The target is a GatB/YqeY domain-containing protein from Myxococcota.

Target sequence: MLSDEIKARMMAAMKAKKVVEKEVLSVALGEIQTEQARSGEAMKDDGVEKILRKLVKSNRETIAVTEDEARATTLTEEVAILEALLPQTLDESQIIAALAPVAEDIKAAAADGPATGVAMKHLKSEGAAVDGKTVALAVKKMRA

Starting antibody Fv, with heavy (HC) and light (LC) chains each numbered sequentially: VH: EVQLVESGGGLVQPKGSLKLSCAASGFTFSDYWMNWVRQAPGKGLEWVARIGNKKDNYVTYYADSVKDRFTISRDDSQSMLYLQMNNLKTEDTAMYYCVRSHFDYWGQGTSVTVSS VL: DIQMTQSPASLSASVGETVTITCRASGNTLYRLAWFQQKQGKSPQLLVYNIDTLADGVPSRFSGSGSGTQYSLKINSLQPEDFGSYYCQHRRSSSTTFGGGTKLEIK

Co-folded model of the target and the binder:
Amino acid sequence: MLSDEIKARMMAAMKAKKVVEKEVLSVALGEIQTEQARSGEAMKDDGVEKILRKLVKSNRETIAVTEDEARATTLTEEVAILEALLPQTLDESQIIAALAPVAEDIKAAAADGPATGVAMKHLKSEGAAVDGKTVALAVKKMRA
Amino acid sequence: EVQLVESGGGLVQPKGSLKLSCAASGFTFSDYWMNWVRQAPGKGLEWVARIGNKKDNYVTYYADSVKDRFTISRDDSQSMLYLQMNNLKTEDTAMYYCVRSHFDYWGQGTSVTVSS
Amino acid sequence: DIQMTQSPASLSASVGETVTITCRASGNTLYRLAWFQQKQGKSPQLLVYNIDTLADGVPSRFSGSGSGTQYSLKINSLQPEDFGSYYCQHRRSSSTTFGGGTKLEIK
Repeated sequence: MLSDEIKARMMAAMKAKKVVEKEVLSVALGEIQTEQARSGEAMKDDGVEKILRKLVKSNRETIAVTEDEARATTLTEEVAILEALLPQTLDESQIIAALAPVAEDIKAAAADGPATGVAMKHLKSEGAAVDGKTVALAVKKMRA
Repeated sequence: EVQLVESGGGLVQPKGSLKLSCAASGFTFSDYWMNWVRQAPGKGLEWVARIGNKKDNYVTYYADSVKDRFTISRDDSQSMLYLQMNNLKTEDTAMYYCVRSHFDYWGQGTSVTVSS
Repeated sequence: DIQMTQSPASLSASVGETVTITCRASGNTLYRLAWFQQKQGKSPQLLVYNIDTLADGVPSRFSGSGSGTQYSLKINSLQPEDFGSYYCQHRRSSSTTFGGGTKLEIK
């Protein structure tokens, strides 16, 4: 489970005196534990991933506005640590390449919606980690 | 509504001096870092200098191309930004823009021409 | 200081086309990567900041993307008002660097 991996990495970071890693992972665990107390259930990996993505977004927003460069550098390191725990999603060009086996079906579909459905089905069958908005953009480009 | 209005541009000889001003309104000027950005005729954008707010001790930073020749300053009570330009070179010929921190608001610019 | 290498330097396209402009950074941008539009005779305007966040009032046909040292600005379904010059930018407290610019012209 991803929550167990986060706890293990946090404990290892503490032992190794990696202060930034220990602290950002402690924040993530705190949010996981708060939500588990609210729901009464252990959090699944997709819920843990949502917390990690929220923390990444929050850090990026702060980096964009802060004039404290030491803080911006620390927050950037935190983003790298959090993103290393997340599955890598394909970008638009990687999605287009992965859709090559079904490219003719995508182009032949009646509209962008059905074409995106064909694309999502194929990508899911290959276990690709994708963002649905990016898949829709890739499909639209393939059909242009 | 945020407004930035530059003034003080003109024609000046090489090795001359010029002081640009920027009047700010529509926001709490003293909370923001401020920048000067320039654009030579037909060329791209070049950042010139920035100055921090009071909280950050009015710290200043300069592009290498203008360091020791240009001085950025501000007057928070009048909501004014300044650029003192000394020992001017023909390469300093440009439109000069006053720009709020994080580059979200730009003035219309003031033109500086350094020519014999 | 981080150098920003922008390409192409100029680009011709028709209304309704999709174009992509790229920017390569010589080092870590700390996610402080922005895009600006400058129409002929006007001041630059912020389009995208923090890699992929649209500035207020910017149409959704604009999008930013990228990671590491490679970044892109994409303009879907070009409109007549989109022609002009585009600049990428990286910002740090001690300095700011703009890319060399891309002039987008009507074909």

All structures and changes in binding described here are predicted, and none is measured.

Round 1. The reference, meaning the best design so far, is initially the starting antibody. Its LC Asp52 forms a salt bridge with target Arg60. How would you characterise the impact of LC Asp52Lys on the bound state?

Result: The bound state is predicted to be destabilised, and no reliable binding arrangement emerges. Lysine probably replaces an attraction to the arginine with repulsion.

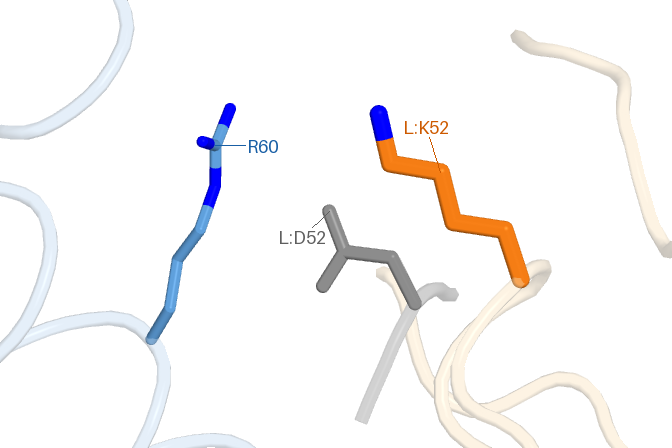
LC Asp52Lys beside target Arg60, with the old side chain gray, the new one orange and the target blue. Only one of the repeated predictions is pictured each time, with dashes for its possible hydrogen bonds; a bond that most other predictions lack is treated as absent in the text.

Round 2. LC Arg32 packs against target Ile63 and hydrogen-bonds to the backbone of Ile63 and Thr66. Verdict on LC Arg32Ser?

Result: Detrimental, as modelled. The antibody's placement becomes uncertain, perhaps because serine is too short to reach across to the target.

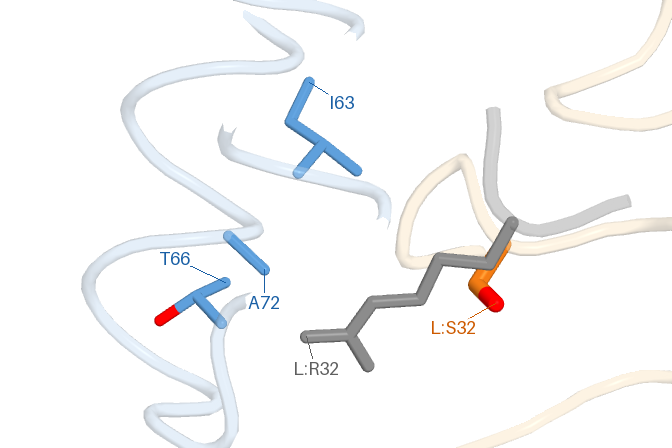
LC Arg32Ser with target Ile63, Thr66 and Ala72.

Round 3. LC Leu30 rests against target Thr76. How would LC Leu30Phe change the interaction with the target?

Result: It is expected to weaken it. The complex cannot be modelled convincingly, and a rigid aromatic ring may be too bulky here.

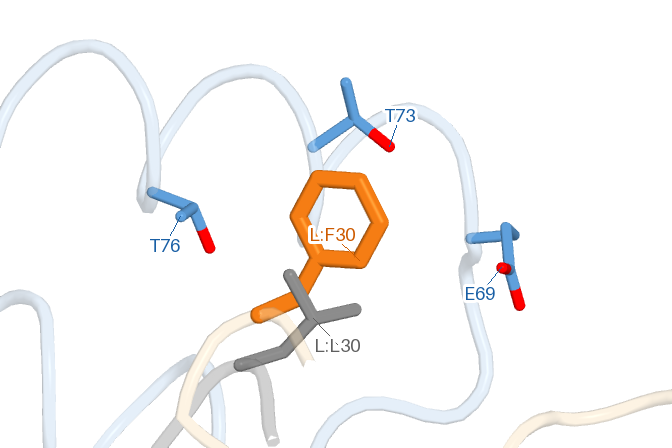
LC Leu30Phe with target Glu69, Thr73 and Thr76.

Round 4. LC Ser93 hydrogen-bonds to the backbone of target Glu67. True or false: LC Ser93Gly would cost the binder some of its binding.

Result: True, binding is predicted to drop, leaving the docking in doubt. Glycine lacks the hydroxyl and may also loosen the loop.

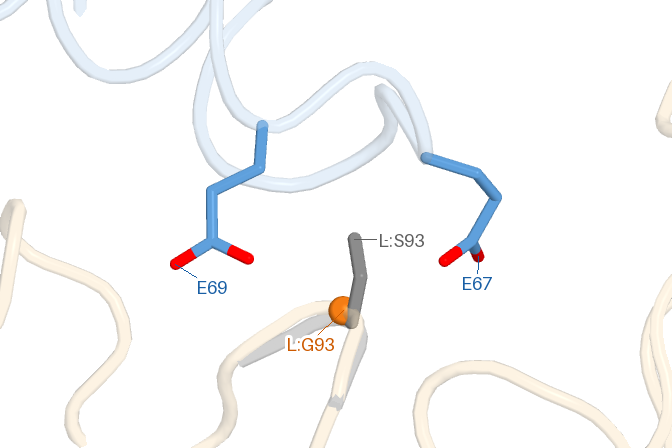
LC Ser93Gly, laid onto the earlier design's pose, with target Glu67 and Glu69.

Round 5. Is LC Ser93Asp, which replaces that same partner of the target's Glu67 backbone, a help, a hindrance, or neither?

Result: A predicted hindrance, with no dependable fit. Aspartate cannot ordinarily donate a hydrogen bond, and the target's acidic Glu67, Asp68 and Glu69 probably repel it.

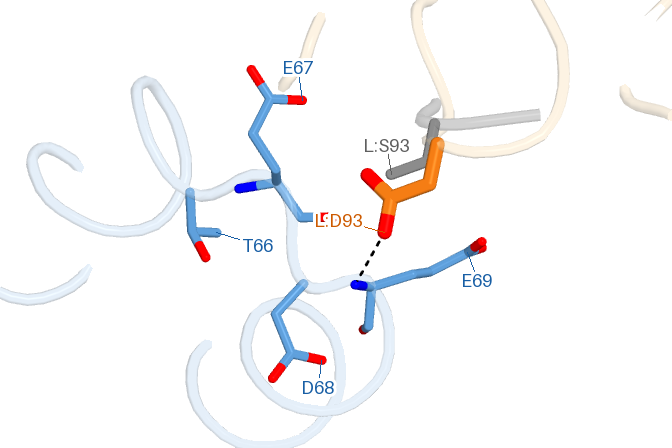
LC Ser93Asp with target Thr66, Glu67, Asp68 and Glu69.

Round 6. Return to LC Arg32 and its contacts with target Ile63 and Thr66. True or false: LC Arg32Asn strengthens binding.

Result: False; computed binding gets weaker and the orientation is unresolved. Like serine, asparagine can hydrogen-bond, so the missing ingredient seems to be arginine's length or charge.

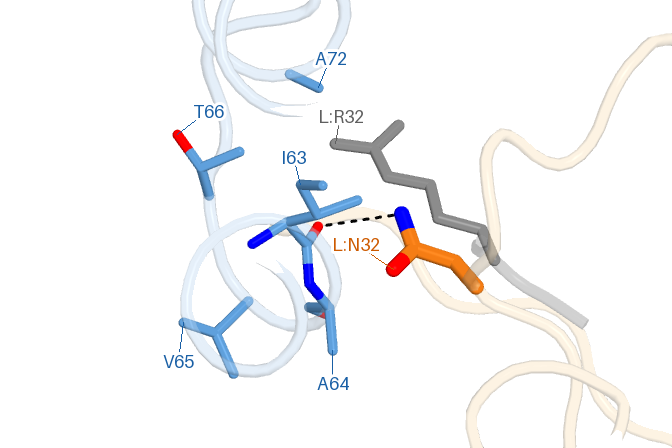
LC Arg32Asn with target Ile63 through Thr66 and Ala72.

Round 7. LC Ile51 only grazes target Arg60. What impact does LC Ile51Val have on the bound state?

Result: Its predicted stability is essentially unaltered. Valine keeps the faint contact, so the missing methyl group apparently matters little. HC His102 loses its hydrogen bond to the backbone of target Val65 without evident cost. The reference keeps isoleucine.

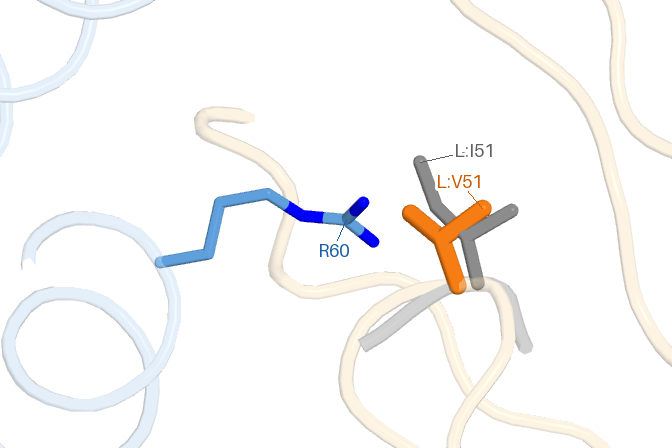
LC Ile51Val with target Arg60.

Round 8. LC Ser93 still has its hydrogen bond to the target's Glu67 backbone. Verdict on LC Ser93Leu?

Result: Detrimental in the prediction, which finds no trustworthy complex. Leucine brings a greasy side chain to a polar patch. Glycine, aspartate and leucine all lack serine's hydroxyl, a plausible common cause.

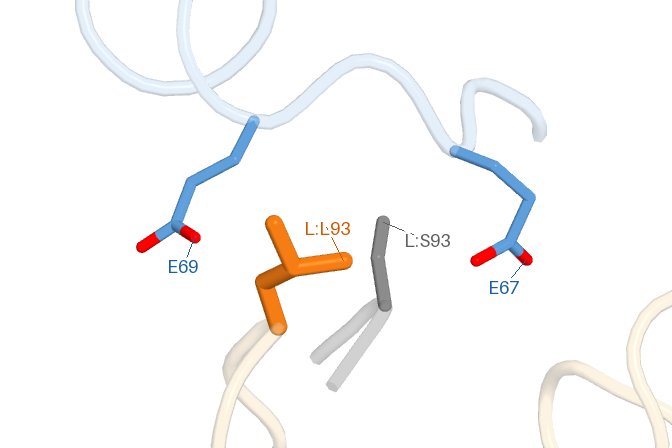
LC Ser93Leu with target Glu67 and Glu69.

Round 9. How would LC Leu30Gln, replacing the side chain that leans on target Thr76, change the interaction?

Result: It is predicted to strengthen it, and the swap enters the reference. Glutamine keeps the Thr76 contact and adds a hydrogen bond to target Thr73. A flexible amide probably suits these threonines better than leucine or phenylalanine does. The gain comes even though LC Arg32 loses its hydrogen bonds to the target backbone.

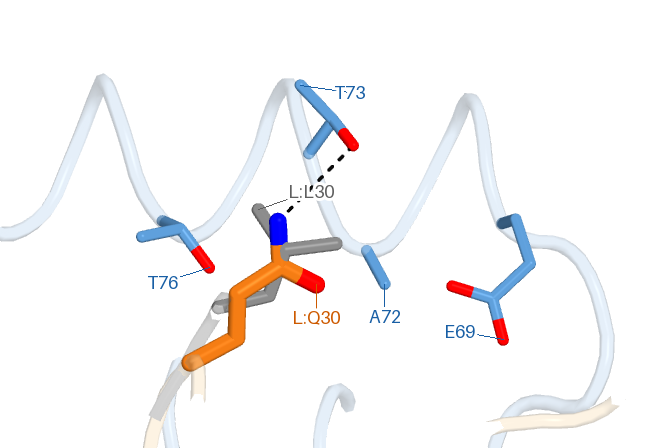
LC Leu30Gln with target Glu69, Ala72, Thr73 and Thr76.

Round 10. LC Ile51 has only its glancing contact with target Arg60. True or false: LC Ile51Leu would cost the binder some binding.

Result: False; it gains predicted binding, and leucine is carried forward. The contact remains just as faint and does not explain the gain.

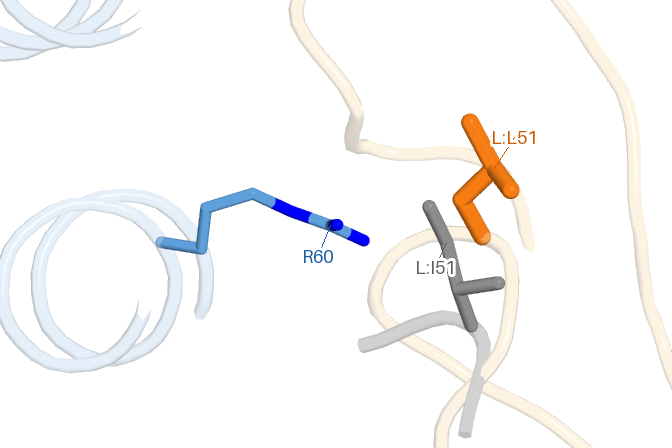
LC Ile51Leu with target Arg60.

Round 11. LC Gln30 hydrogen-bonds to target Thr73. What is your verdict on LC Gln30Leu: a help, a hindrance, or neither?

Result: A hindrance to modelled binding, so glutamine stays. Leucine lies against target Thr76 but cannot bond to Thr73. LC Arg32 regains its hydrogen bonds to the target backbone, and LC Ser93 trades packing on target Glu67 for a bond to its backbone, while LC Arg91 loses its salt bridge to Glu67. Glutamine is thus favored with either isoleucine or leucine at LC 51, plausibly for its bond to Thr73.

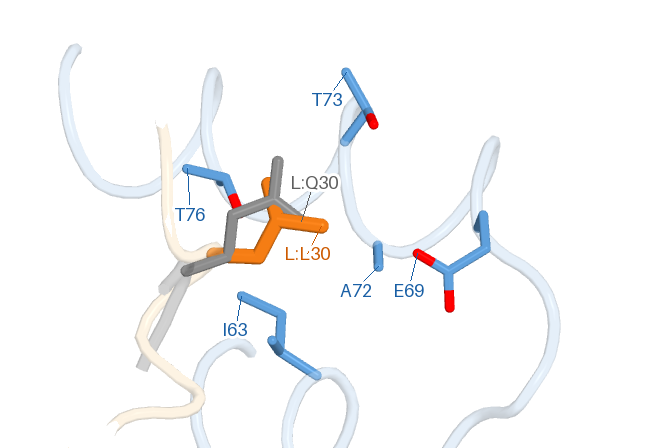
LC Gln30Leu with target Ile63, Glu69, Ala72, Thr73 and Thr76.

Round 12. LC Leu51 just brushes target Arg60. True or false: LC Leu51Met strengthens binding.

Result: False; predicted binding is essentially unchanged, and leucine stays. Methionine makes the same marginal contact. Unlike isoleucine and valine, neither residue branches at the beta carbon, which might suit the loop's shape, though that is conjecture.

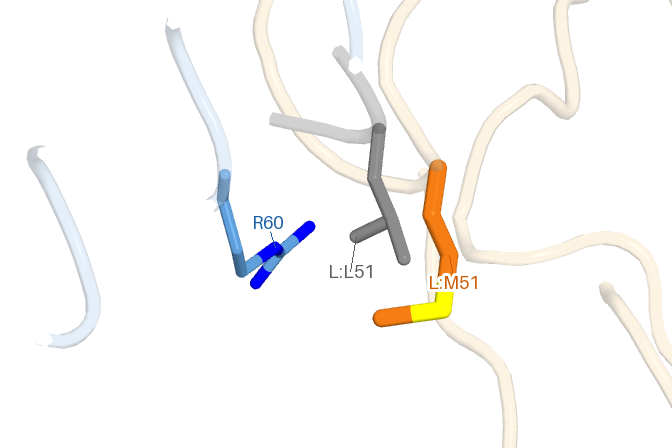
LC Leu51Met with target Arg60.

Round 13. LC Thr53 makes no lasting contact with the target. How would you characterise the impact of LC Thr53Trp on the bound state?

Result: The modelled bound state is stabilised, and tryptophan joins the reference. It packs against target Arg60 and Glu61, probably because its broad ring reaches helix surface that threonine cannot. Such rings often sit well against arginine. Elsewhere, LC Gln30 gains packing on target Thr73, and LC Arg92 forms a salt bridge with target Glu69.

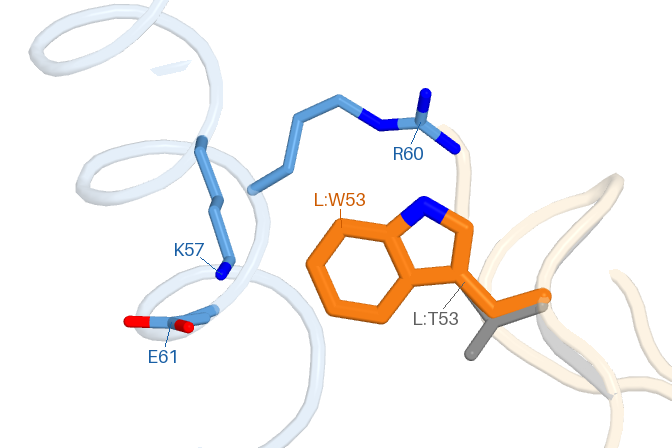
LC Thr53Trp, with the old binder laid onto the new pose, beside target Lys57, Arg60 and Glu61.

Round 14. LC Tyr31 nestles against target Arg60, Ile63, Thr76 and Val79. Verdict on LC Tyr31Phe?

Result: Neutral, as computed. Phenylalanine keeps all these contacts, suggesting that the ring does the work and the hydroxyl is dispensable. The reference retains tyrosine.

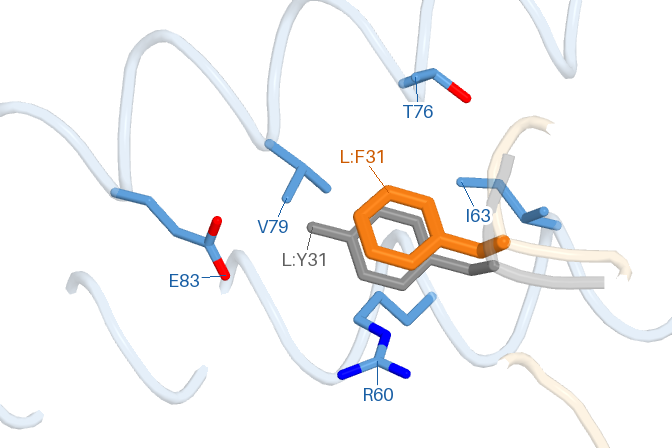
LC Tyr31Phe with target Arg60, Ile63, Thr76, Val79 and Glu83.

Round 15. HC Asn57 has no persistent contact with the target. How would HC Asn57Gly change the interaction?

Result: It likely wouldn't change it, according to the prediction. Glycine makes no stable contact either, consistent with a position outside the interface. The swap is not kept.

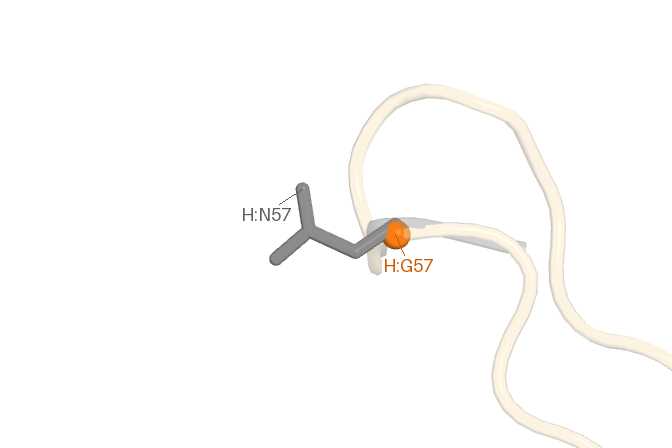
HC Asn57Gly, with no target residue near enough to draw.

Round 16. LC Trp53 lies against target Arg60 and Glu61. True or false: LC Trp53Leu would cost the binder some binding.

Result: True, predicted binding falls, so tryptophan stays. Leucine, like threonine, fails to engage the target steadily, which suggests that the position needs a large ring's reach and not merely hydrophobicity. LC Arg92 also loses its salt bridge to target Glu69, and LC Ser93 its packing against target Glu67.

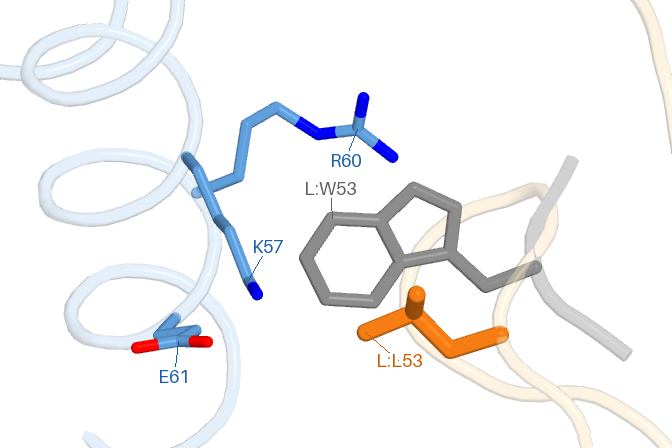
LC Trp53Leu with target Lys57, Arg60 and Glu61.

Round 17. LC Asn50 touches target Ala64 and hydrogen-bonds with target Arg60, using backbone atoms on both sides. Is LC Asn50Gln a help, a hindrance, or neither?

Result: Neither, really, in the prediction, and asparagine stays. The longer amide preserves these contacts and adds packing against Arg60. LC Tyr31 gains a hydrogen bond to target Glu83 while LC Arg92 loses its salt bridge to target Glu69, changes that may offset each other.

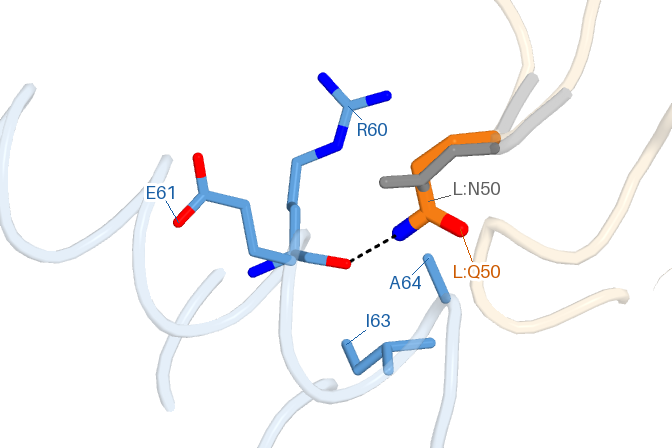
LC Asn50Gln with target Arg60, Glu61, Ile63 and Ala64.

The best design carries LC Leu30Gln, Ile51Leu and Thr53Trp. It is predicted to bind far better than the starting antibody, through a confidently modelled interface.

Final sequence: VH: EVQLVESGGGLVQPKGSLKLSCAASGFTFSDYWMNWVRQAPGKGLEWVARIGNKKDNYVTYYADSVKDRFTISRDDSQSMLYLQMNNLKTEDTAMYYCVRSHFDYWGQGTSVTVSS VL: DIQMTQSPASLSASVGETVTITCRASGNTQYRLAWFQQKQGKSPQLLVYNLDWLADGVPSRFSGSGSGTQYSLKINSLQPEDFGSYYCQHRRSSSTTFGGGTKLEIK

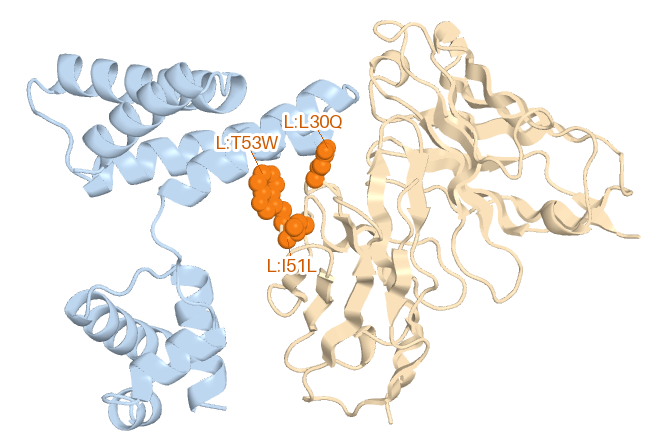
The whole final complex, with the target pale blue, the binder pale orange and the side chains that differ from the start as orange spheres.

Around target Arg60, the predictions favor an acid at LC 52, a large aromatic at LC 53 that also covers target Glu61, and either amide at LC 50. Leucine or methionine suits LC 51, for reasons the contacts leave open. Target Ile63, Thr76 and Val79 accept tyrosine or phenylalanine at LC 31, while target Thr73 favors glutamine at LC 30.

Near the target's acidic Glu67 and Glu69, the predictions favor serine at LC 93 and arginine at LC 32, which in the final design packs against Ile63 and forms a salt bridge with Glu69. LC Arg91 and Arg92 pair with these glutamates too, and HC Trp33 and His102 contact Glu67, though none of these four is tested by a swap.

The predictions argue against a positive charge facing target Arg60, short side chains at LC 32, leucine or phenylalanine at LC 30, threonine or leucine at LC 53, and glycine, aspartate or leucine at LC 93.